# Lab Notebook: A Helical Minibinder for a Nudix Hydrolase Domain

Target: Nudix hydrolase domain-containing protein, from Betaproteobacteria.

Target sequence: MREGVRVTEAAVLVPLVHHADAISVLLTQRTAHLADHAGQISFPGGRVESSDASREDTALRETEEELGLGRARVELLGRLPAYEIPSGFRITPVVGWIEPPFDLKPDPFEVEAVFEAPLAYFLNPANYQRREYRFRGRHRHYMAIPFEGRYIWGATAGMLYSLCRMLTD

Starting design: NFEDLEELKDILEIFQDHWDSVKSQIGDDEEEVRERFKKVMISFFMNILGVDEEEAKEIFEKYIKAFEERLKQ

The predicted pose of the binder on its target:
């Protein structure tokens, strides 16, 4: 998996939206015409660029680019542990706090949909599935958490699980 | 070309998870469901295994006929 591979640094925003009676998580669905992430449920984010001053700046810049959400709307709360994926990315999750009202302008080239899901759903560890499978003689696994017909899996599910563990342990 | 029945079972269950999600989003247009499902699964293999698009397509083609037979059940 990591045989001499150069690690590509990335960051995402984990956006928590504070409504009067509940907190939700803001998630995106990627467009299906891009092969790398076709139809995946993900947090807004992307690669660290040399002009970024921090992982927080990366997360905020990518969120503004993808969703039109201005960085002044986001109160940063801290980071979750970095998540590494087999393709050689290391993703720093940055947790942000957002107060309605706000307007979004999703980039239709990259973002097919934006939706909110209850934080409480993701804080219940019973909702997660650890999918174990054998492939080419090796045991492998990934985390998944289905929500209302959407299949959230891989890095996104793993980072949500990390948040779950942080807030409920 | 199925070297391990457990591998086949596991991959078909993964196909099913993604199929159900795609069908939930698209509905009854079977052609559209199948086209999106193919793109989703190719992306899945690229992401989870770290393989390129050509190899991901080969993996998809290896299992898709068995999955289609399972859908008939």
């Amino acid at each position: 998996m990591r045989e001499g591979v150069r690690v590509t640094e990335a960051a995402v925003l984990v956006p928590l939206v504070h409504h009067a009676d509940a907190i939700s998580v803001l998630l995106t669905q990627r467009t299906a015409h891009l092969a790398d992430h076709a139809g995946q449920i993900s947090f807004p984010g992307g690669r660290v660029e040399s002009s970024d001053a921090s992982r927080e700046d990366t997360a905020l810049r990518e969120t503004e680019e993808e969703l039109g959400l201005g960085r002044a709307r986001v109160e940063l709360l801290g980071r979750l542990p970095a998540y590494e994926i087999p393709s050689g990315f290391r993703i720093t999750p940055v947790v942000g706090w957002i107060e309605p009202p706000f307007d979004l302008k999703p980039d239709p080239f990259e973002v097919e949909a934006v939706f909110e899901a209850p934080l409480a759903y993701f804080l219940n560890p019973a909702n997660y599935q650890r999918r174990e499978y054998r492939f080419r003689g090796r045991h492998r696994h990934y985390m998944a958490i289905p929500f209302e017909g959407r299949y959230i899996w891989g890095a996104t599910a793993g980072m949500l699980y990390s948040l779950c563990r942080m807030l409920t342990d | 070309n199925f070297e391990d029945l457990e591998e086949l079972k596991d991959i078909l269950e993964i196909f099913q998870d993604h199929w159900d999600s795609v069908k939930s989003q698209i509905g009854d247009d079977e052609e559209e469901v199948r086209e999106r499902f193919k793109k989703v699964m190719i992306s899945f293999f690229m992401n989870i295994l770290g393989v390129d698009e050509e190899e991901a397509k080969e993996i998809f083609e290896k299992y898709i006929k068995a999955f289609e037979e399972r859908l008939k059940q």

Every structure and every binding verdict here is computed; none of it has been measured.

## 1. Glu7→Gln/Ile11→Phe/Leu49→Pro

The starting design is the first incumbent. On its helix 1, Glu7 packs on target Arg134 and Phe135 and hydrogen-bonds to the backbone of target Arg136, while Ile11 packs on target Phe135. On helix 2, Leu49 packs on target Phe135 and Arg140.

The triple mutant is a drop: it is predicted to bind the target far worse. The modelled binder settles in a different pose, where Gln7 hydrogen-bonds to the backbone of target Leu167, Phe11 packs on that same leucine, and Pro49 packs on target Leu123. Proline fits poorly inside a helix, so Leu49→Pro may contribute, but the mutations are not separated. The incumbent stays.

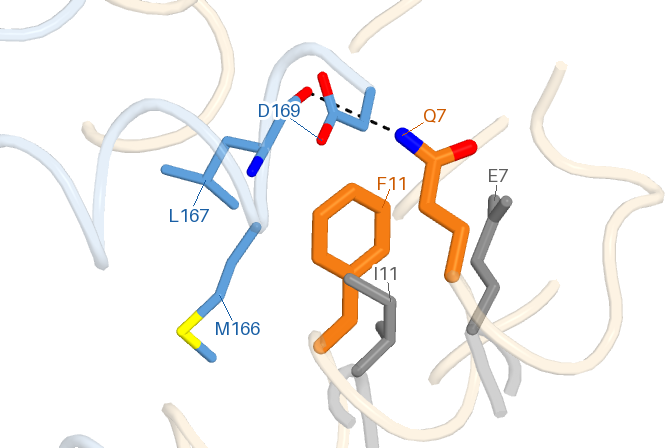
Glu7→Gln and Ile11→Phe near target Met166, Leu167 and Asp169, with the old binder laid onto the new pose; old side chains are gray, new ones orange and target residues blue. The close-ups each come from a single predicted structure, whose polar contacts are dashed; the discussion ignores those that don't recur across predictions.

## 2. Asp4→Gln/Glu7→Gly/Leu49→Ile

Asp4, on helix 1, has no steady contact with the target. Glu7 and Leu49 hold the contacts described above, with target Arg134, Phe135 and Arg136 and with target Phe135 and Arg140.

This mutant's engagement with the target likely fades, by a plain margin. Gln4 still finds no steady partner, and Gly7 only grazes target Arg134. Ile49 packs on target Tyr133 and Phe135, and its backbone hydrogen-bonds to target Arg140. Elsewhere, Lys39 and Phe44 gain contacts, while Ile14, Asp17 and Ser21 each lose one. Glycine has no side chain to replace what Glu7 offers, which may explain part of the loss. The incumbent stays.

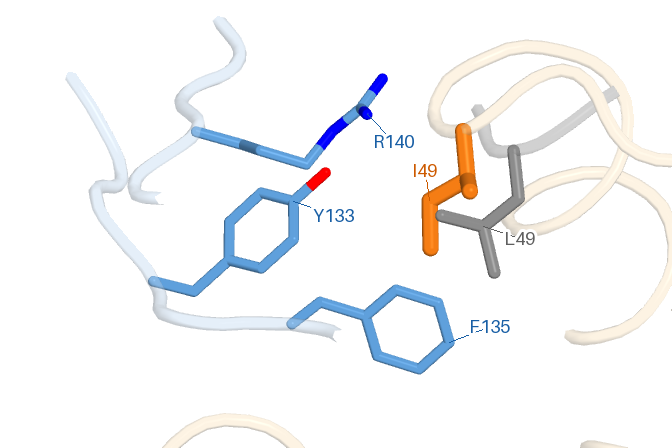
Leu49→Ile beside target Tyr133, Phe135 and Arg140.

## 3. Asp17→Pro/His18→Phe/Ile48→Glu

On helix 1, Asp17 forms a salt bridge with target Arg131 and both hydrogen-bonds to and packs on target Tyr151. Its neighbor His18 packs on target Tyr151 and Trp153. On helix 2, Ile48 packs on target Tyr142 and Trp153.

With these mutations applied, binding to the target is presumably enhanced, by a plain margin. Pro17 keeps only the packing on target Tyr151, while Phe18 and Glu48 pack on the same residues as their predecessors. The backbone of Glu13 gains a hydrogen bond to target Arg131, but Glu7, Ile14 and Ser43 each lose a contact. The contact list does not account for the gain; a better aromatic match between Phe18 and the target's Tyr151 and Trp153 is one possibility. All three mutations carry forward in the new incumbent.

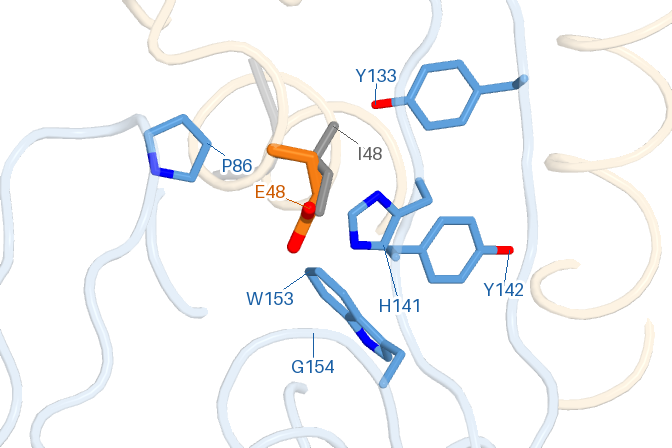
Ile48→Glu near target Tyr133, Tyr142 and Trp153.

## 4. Ile11→Met/Pro17→Asp/Glu48→Ile

Two of these mutations restore starting residues. In the incumbent, Ile11 packs on target Phe135, Pro17 on target Tyr151, and Glu48 on target Tyr142 and Trp153.

The binder bearing these mutations is predicted to engage the target less tightly than the incumbent does. Met11 still packs on target Phe135, and Ile48 keeps both aromatic contacts. Asp17 packs on target Tyr151 and regains the salt bridge with target Arg131. Glu7 also gains contacts with target Arg134 and Gly137, while Glu13 loses its backbone hydrogen bond and Leu49 its packing on target Tyr133. The recovered salt bridge evidently does not offset the rest, and the contacts do not show why. The incumbent stays.

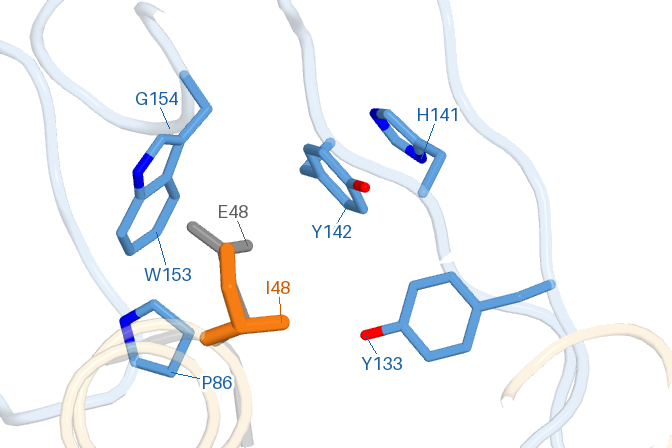
Glu48→Ile near target Tyr133, Tyr142 and Trp153.

## 5. Ile11→Glu/Glu48→Lys/Glu55→Tyr

Ile11 packs on target Phe135, and Glu48 on target Tyr142 and Trp153. Glu55, on helix 3, forms a salt bridge with target Arg136.

If these mutations are introduced into the binder, binding to the target is expected to weaken greatly. The model finds no placement it can trust, so no new contacts can be read. Glu11 would put a charge where a greasy side chain meets target Phe135, and Tyr55 cannot form a salt bridge; either could contribute. The incumbent stays.

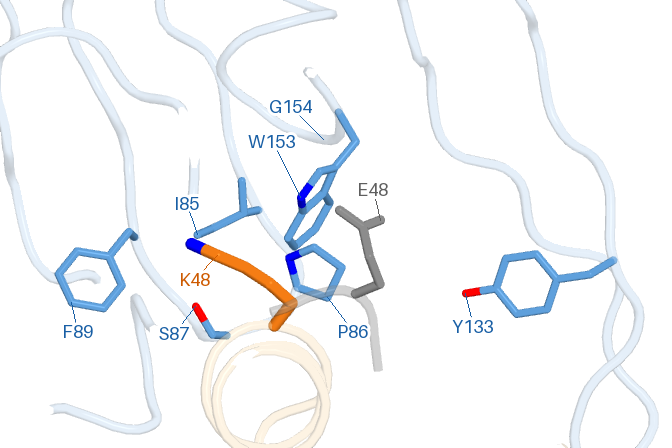
Glu48→Lys, laid onto the earlier design's pose, near target Ile85, Tyr133 and Trp153.

## 6. Glu6→Arg/Met46→Ala/Glu55→Asp

Glu6, on helix 1, packs on target Arg134 and forms a salt bridge with it. Met46, on helix 2, packs on target Ala35 and Asp36. Glu55 pairs with target Arg136.

This mutant is a drop, predicted to bind the target worse. Arg6 still packs on target Arg134 but now brings like charge to it. Ala46 merely brushes target Ser87, and Asp55 has no steady contact. Ser21 and Phe44 gain packing, while Asn47 and Leu49 lose some. Charge repulsion at position 6 and shorter side chains at 46 and 55 all point the same way, though their shares are unknown. The incumbent stays.

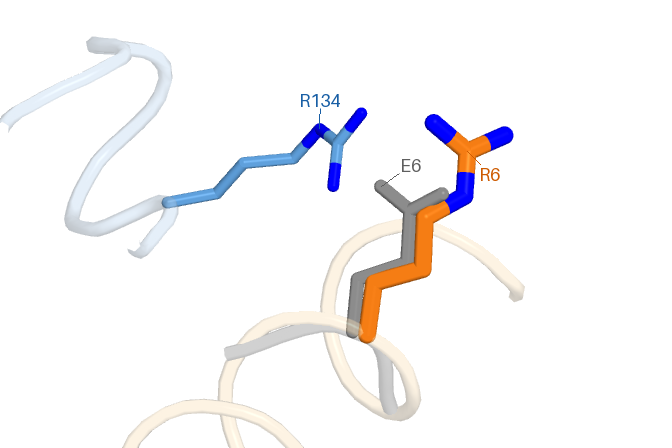
Glu6→Arg beside target Arg134.

## 7. Ser21→Lys/Ser43→Asp/Glu48→Ile

Ser21, on helix 1, hydrogen-bonds to the backbone of target Gly149 and Tyr151. Ser43, on helix 2, does the same with the backbone of target Ala35 and Asp36. Glu48 packs on target Tyr142 and Trp153.

The mutant's predicted engagement with the target likely fades, and by a large margin. Again the model offers no reliable pose, so the new contacts are unknown. One candidate cause is Asp43, which would place a negative charge close to target Asp36. The incumbent stays.

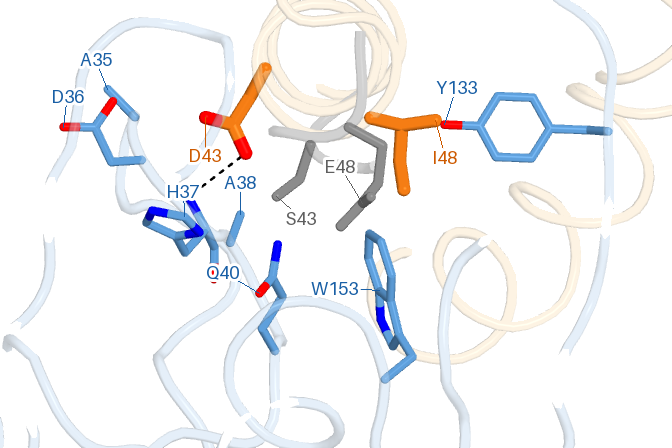
Glu48→Ile and Ser43→Asp near target Ala35, Asp36, Tyr133 and Trp153.

## 8. Ile11→Met/Ser43→Ala/Asn47→Gln

Ile11 packs on target Phe135, and Ser43 hydrogen-bonds to the backbone of target Ala35 and Asp36. Asn47, on helix 2, hydrogen-bonds to the backbone of target Asp36 and packs on target Trp153.

With these mutations applied, binding to the target is presumably enhanced, by a plain margin. Met11 keeps its packing on target Phe135. Ala43 gives up its hydrogen bonds and packs on target Asp36 and His37. Gln47 keeps both older contacts and adds hydrogen bonds to target His37 and Gln40. Glu6 and Asp10 lose contacts with target Arg134. The longer amide at 47 probably helps by reaching more polar partners, but its effect is not isolated. All three mutations carry forward in the new incumbent.

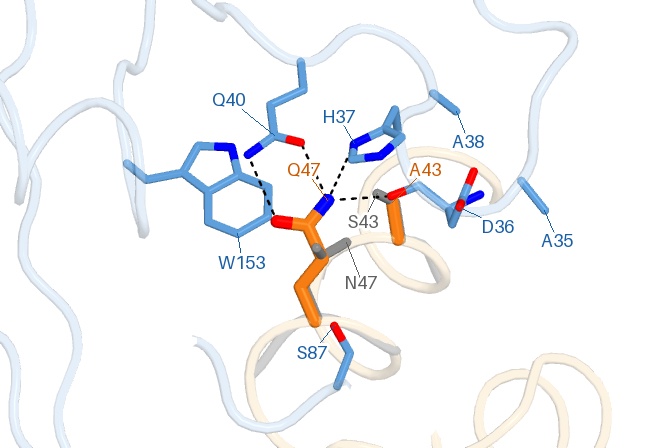
Asn47→Gln and Ser43→Ala near target Asp36, His37, Gln40 and Trp153.

## 9. Lys9→Arg/Asp10→Ser/Lys38→Arg

Lys9 on helix 1 and Lys38 on helix 2 have no steady contact with the target. Asp10, on helix 1, packs on target Tyr133 and hydrogen-bonds to the backbone of target Arg134.

The binder bearing these mutations is predicted to engage the target about as tightly as the incumbent does. Arg9 and Arg38 remain without steady partners, and Ser10 keeps both of the old contacts. Glu7 also packs on target Arg134. Serine is polar enough to preserve the hydrogen bond, which fits the flat result. The incumbent stays.

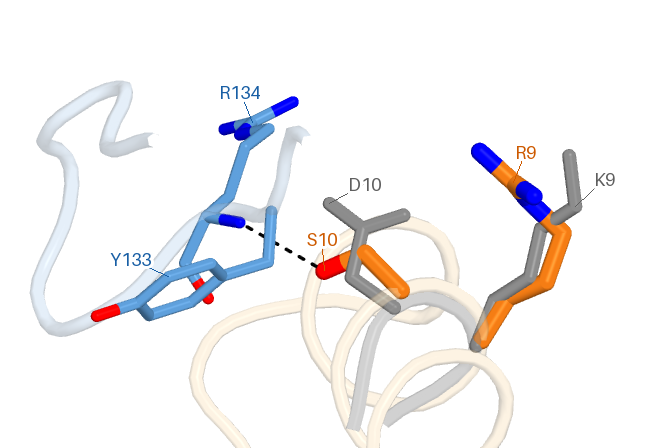
Asp10→Ser and Lys9→Arg near target Tyr133 and Arg134.

## 10. Phe18→Met/Lys39→Arg/Glu48→Arg

Phe18 packs on target Tyr151 and Trp153, and Lys39, on helix 2, packs on target Ala32. Glu48 now packs on target Trp153, and its backbone hydrogen-bonds to target Arg140.

If these mutations are introduced into the binder, binding to the target is expected to weaken greatly. Met18 and Arg39 touch the same residues as before. Arg48 hydrogen-bonds to the backbone of target His141 and packs on target Tyr142 and Trp153, while Gln47 loses its packing on target Trp153. These modest shifts do not explain so large a fall; lost aromaticity at 18 and reversed charge at 48 are possible factors. The incumbent stays.

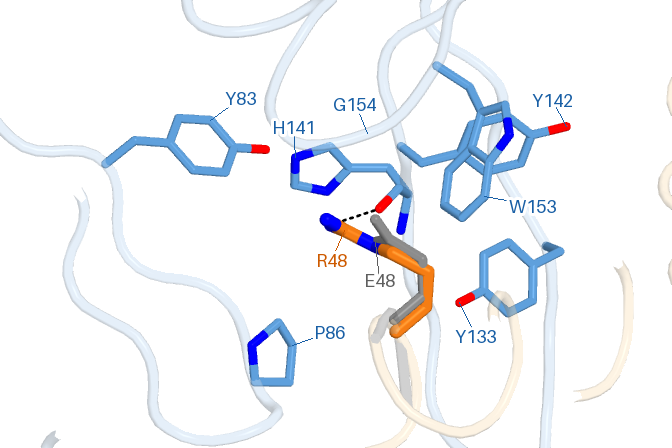
Glu48→Arg near target His141, Tyr142 and Trp153.

## 11. Asp10→Ser/Gln16→Arg/Glu32→Ala

Asp10 packs on target Tyr133 and hydrogen-bonds to the backbone of target Arg134. Gln16 on helix 1 and Glu32 on helix 2 make no steady contact with the target.

This mutant is no gain and no loss: predicted binding stays about the same. Ser10 keeps its hydrogen bond and packs on both target Tyr133 and Arg134. Arg16 and Ala32 remain without steady contact, and Glu6 packs on target Arg134. The preserved contacts at 10 fit the result. The incumbent stays.

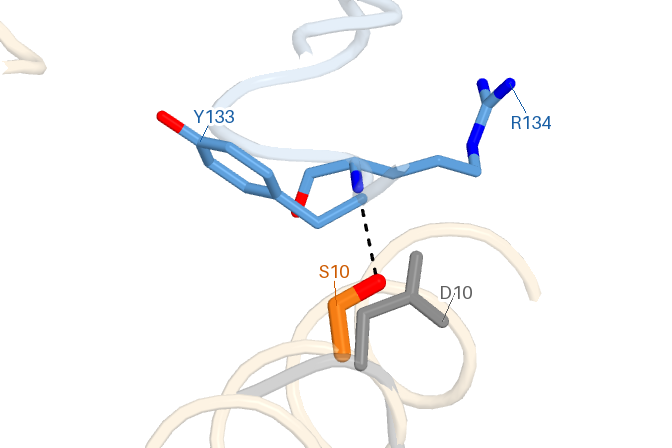
Asp10→Ser beside target Tyr133 and Arg134.

## 12. Glu6→Arg/Gln47→Phe/Leu49→Ile

Glu6 now has only slight contact with target Arg134. Gln47 hydrogen-bonds to the backbone of target Asp36 and to target His37 and Gln40, and packs on target Trp153. Leu49 packs on target Tyr133, Phe135 and Arg140.

The mutant's engagement with the target likely fades, by a plain margin. Arg6 sets like charge near target Arg134, Phe47 packs on target Asp36 and Ser87, and Ile49 loses target Tyr133. Glu7 gains contacts with target Arg134 and Gly137, while Ala43 loses target His37. Phenylalanine cannot replace the hydrogen bonds of Gln47, a likely part of the cost. The incumbent stays.

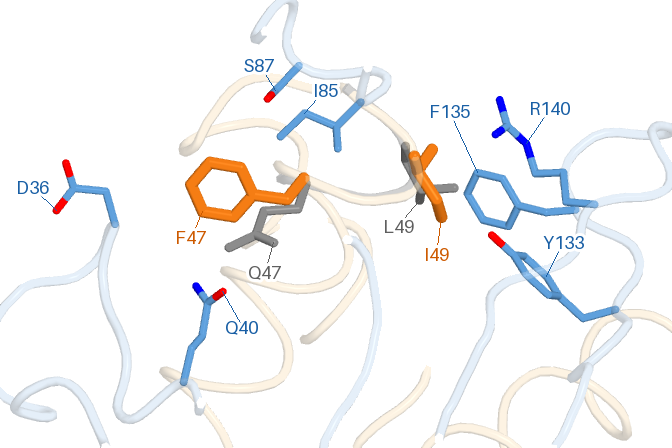
Gln47→Phe and Leu49→Ile near target Asp36, Gln40, Tyr133 and Phe135.

## 13. Arg36→Asn/Lys39→Arg/Leu49→Phe

Arg36, on helix 2, packs on target Ala32 and forms a salt bridge with target Glu112. Lys39 packs on target Ala32, and Leu49 on target Tyr133, Phe135 and Arg140.

With these mutations applied, binding to the target is presumably much reduced. Asn36 has only a faint touch on target Ala32, Arg39 keeps its packing there, and Phe49 loses target Arg140. Ser21 gains packing on target Tyr151, while Gln25 loses its hydrogen bond to target Gln29. Uncharged Asn36 cannot form a salt bridge with target Glu112, which probably contributes. The incumbent stays.

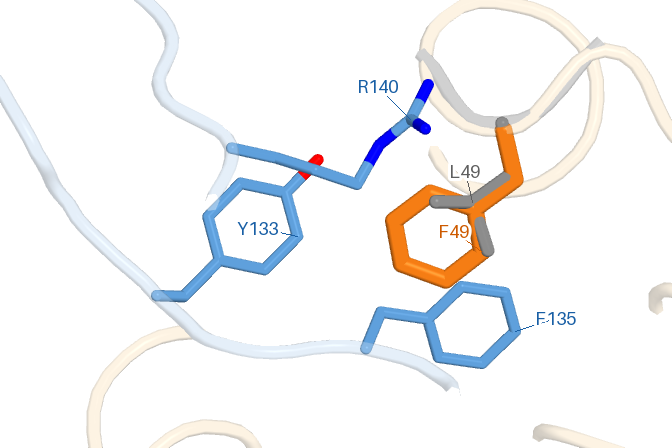
Leu49→Phe beside target Tyr133, Phe135 and Arg140.

## 14. Phe18→Leu/Glu53→Ile/Glu55→Tyr

Phe18 packs on target Tyr151 and Trp153. On helix 3, Glu53 packs on target Ala35 and Glu55 forms a salt bridge with target Arg136.

The binder bearing these mutations is predicted to engage the target less tightly than the incumbent does. Leu18 still packs on both aromatic residues, Ile53 hardly meets target Ala35, and Tyr55 hydrogen-bonds to target Arg136. The loss of aromaticity at 18 and of charge at 55 may both matter. The incumbent stays.

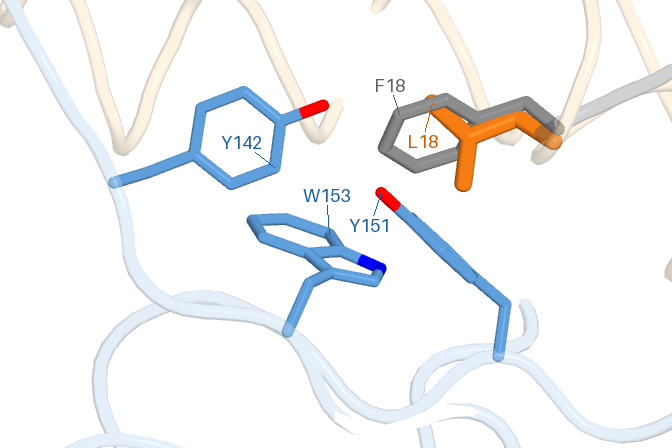
Phe18→Leu near target Tyr142, Tyr151 and Trp153.

## 15. Glu6→Lys/Met46→Thr/Gln47→Asn

Glu6 lies near target Arg134 with little contact. Met46 packs on target Ala35 and Asp36. Gln47 has its hydrogen bonds to target Asp36, His37 and Gln40 and its packing on target Trp153.

If these mutations are introduced into the binder, binding to the target is expected to weaken, by a plain margin. Lys6 brings like charge near target Arg134, and Thr46 has just a marginal contact with target Ser87. Asn47 keeps target Asp36 and Trp153 but loses target His37 and Gln40, and Ala43 loses target His37. Smaller side chains at 46 and 47 probably reach less of the surface. The incumbent stays.

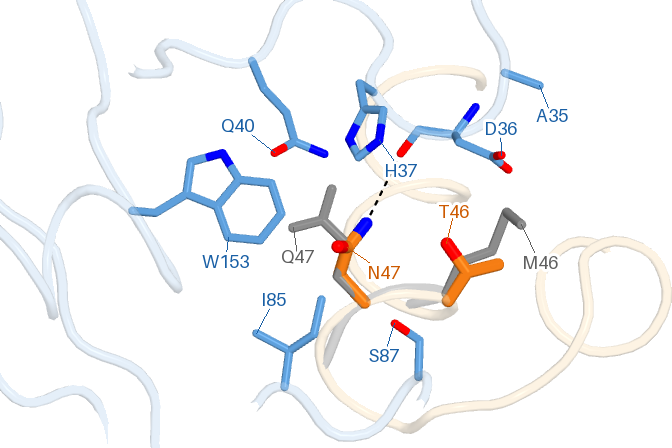
Gln47→Asn and Met46→Thr near target Ala35, Asp36, His37 and Gln40.

## 16. Phe44→Tyr/Met46→Gly/Glu55→Lys

Phe44, on helix 2, packs on target Tyr142 and Trp153. Met46 packs on target Ala35 and Asp36, and Glu55 pairs with target Arg136.

This mutant is a drop, predicted to bind the target far worse. The model cannot place it dependably, so its contacts stay unread. Gly46 lacks a side chain to pack, and Lys55 would face target Arg136 with like charge; both are plausible causes. The incumbent stays.

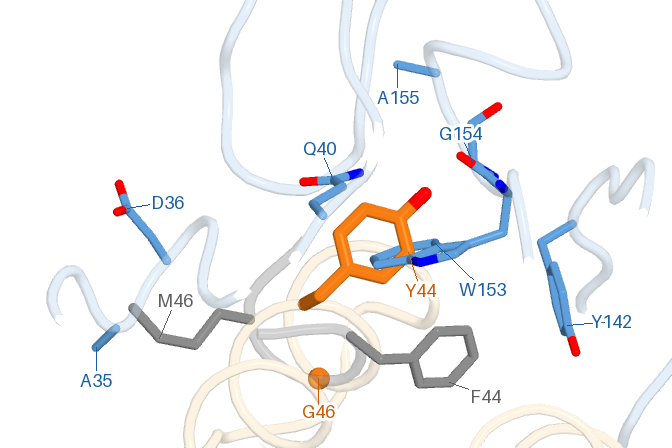
Phe44→Tyr and Met46→Gly, laid onto the earlier design's pose, near target Ala35, Asp36, Tyr142 and Trp153.

## 17. Ile14→Leu/Phe18→Ile/Glu48→Lys

Ile14, on helix 1, packs on target Tyr133 and Tyr142. Phe18 packs on target Tyr151 and Trp153. Glu48 packs on target Trp153 and makes its backbone hydrogen bond to target Arg140.

The mutant's predicted engagement with the target likely fades, by a large margin. Leu14 keeps both contacts, Ile18 loses target Trp153, and Lys48 packs on target Tyr142 and Trp153 without the backbone hydrogen bond. The smaller, non-aromatic Ile18 may account for some of the loss. The incumbent stays.

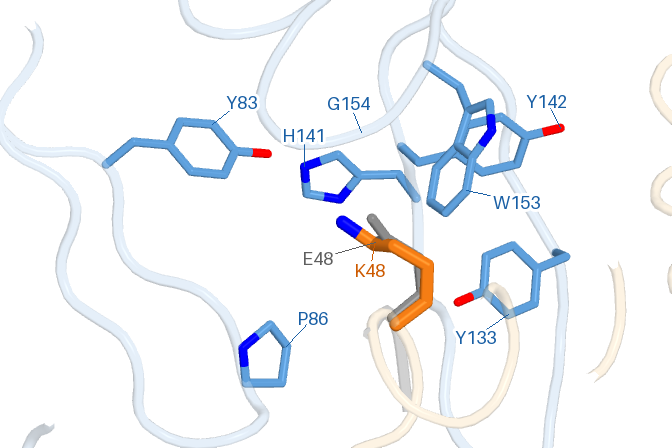
Glu48→Lys near target Tyr133, Tyr142 and Trp153.

## 18. Pro17→Glu/Gln47→Asn/Glu48→Ile

Pro17 packs on target Tyr151. Gln47 and Glu48 hold the contacts already described, with target Asp36, His37, Gln40 and Trp153 and with target Arg140 and Trp153.

With these mutations applied, binding to the target is presumably much reduced. Glu17 packs on target Tyr151 and adds a salt bridge with target Arg131. Asn47 loses target His37 and Gln40, and Ile48 packs on target Tyr142 and Trp153. Glu7 and Tyr63 gain contacts, while Ala43 and Leu49 lose some. The shorter amide at 47 may contribute, but the contacts do not explain the size of the fall. The incumbent stays.

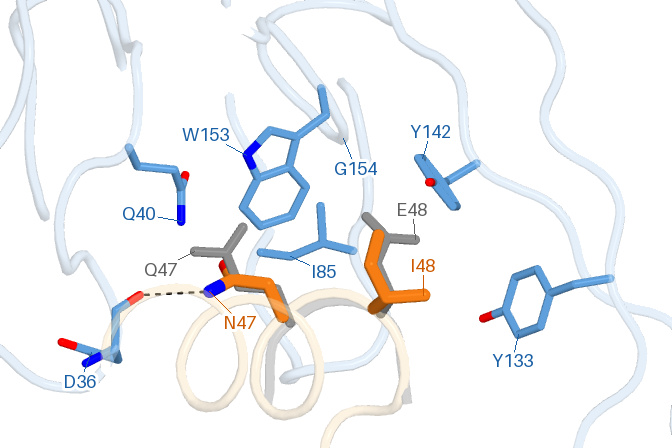
Gln47→Asn and Glu48→Ile near target Asp36, Gln40, Tyr142 and Trp153.

## The Final Design

The best design is the mutant from trial 8, predicted to bind far better than the start. It carries Ile11→Met, Asp17→Pro, His18→Phe, Ser43→Ala, Asn47→Gln and Ile48→Glu.

Final sequence: NFEDLEELKDMLEIFQPFWDSVKSQIGDDEEEVRERFKKVMIAFFMQELGVDEEEAKEIFEKYIKAFEERLKQ

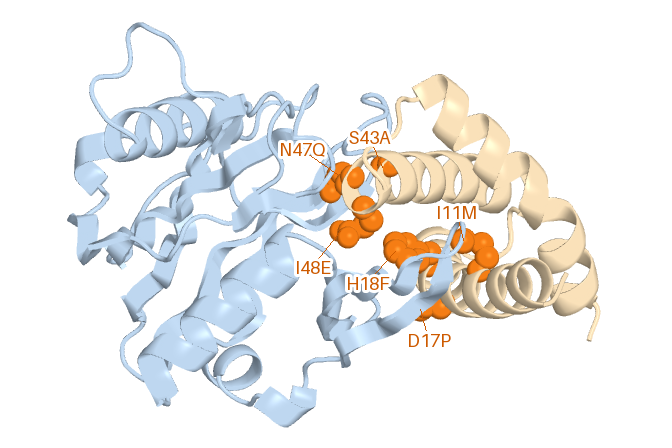
The whole final complex, with the target pale blue, the binder pale orange and the side chains that differ from the start shown as orange spheres.

## What This Target Wants from a Binder

The predictions favor an aromatic side chain at binder position 18, against target Tyr151 and Trp153: Phe18 is retained, and mutants with Met, Leu or Ile there all fall. Leucine is favored at 49, beside target Tyr133, Phe135 and Arg140, over Ile, Phe or Pro. Met46 suits the patch at target Ala35 and Asp36 better than Ala, Thr or Gly. At 11, Ile and Met both serve against target Phe135, while the mutant with Glu fails.

Polar reach matters at 47, where Gln meets target Asp36, His37 and Gln40; mutants with Asn or Phe rank lower. Acidic residues suit the target's arginines: Glu55 pairs with target Arg136, and Glu6 lies near target Arg134, where Lys or Arg brings like charge. Arg36 answers target Glu112. Position 10 tolerates Ser, which keeps the hydrogen bond to the target backbone.

Glu48 is favored over Ile, Lys or Arg, though the contacts do not say why. At 17, Pro outlasts Asp and Glu despite their salt bridge with target Arg131, but both returned alongside Glu48→Ile, so that preference is less certain.

The predictions advise against basic residues facing target Arg134 or Arg136, proline at 49, and trimming the side chains at 46 and 47. Because mutations always came in threes, each lesson is a lean, not proof.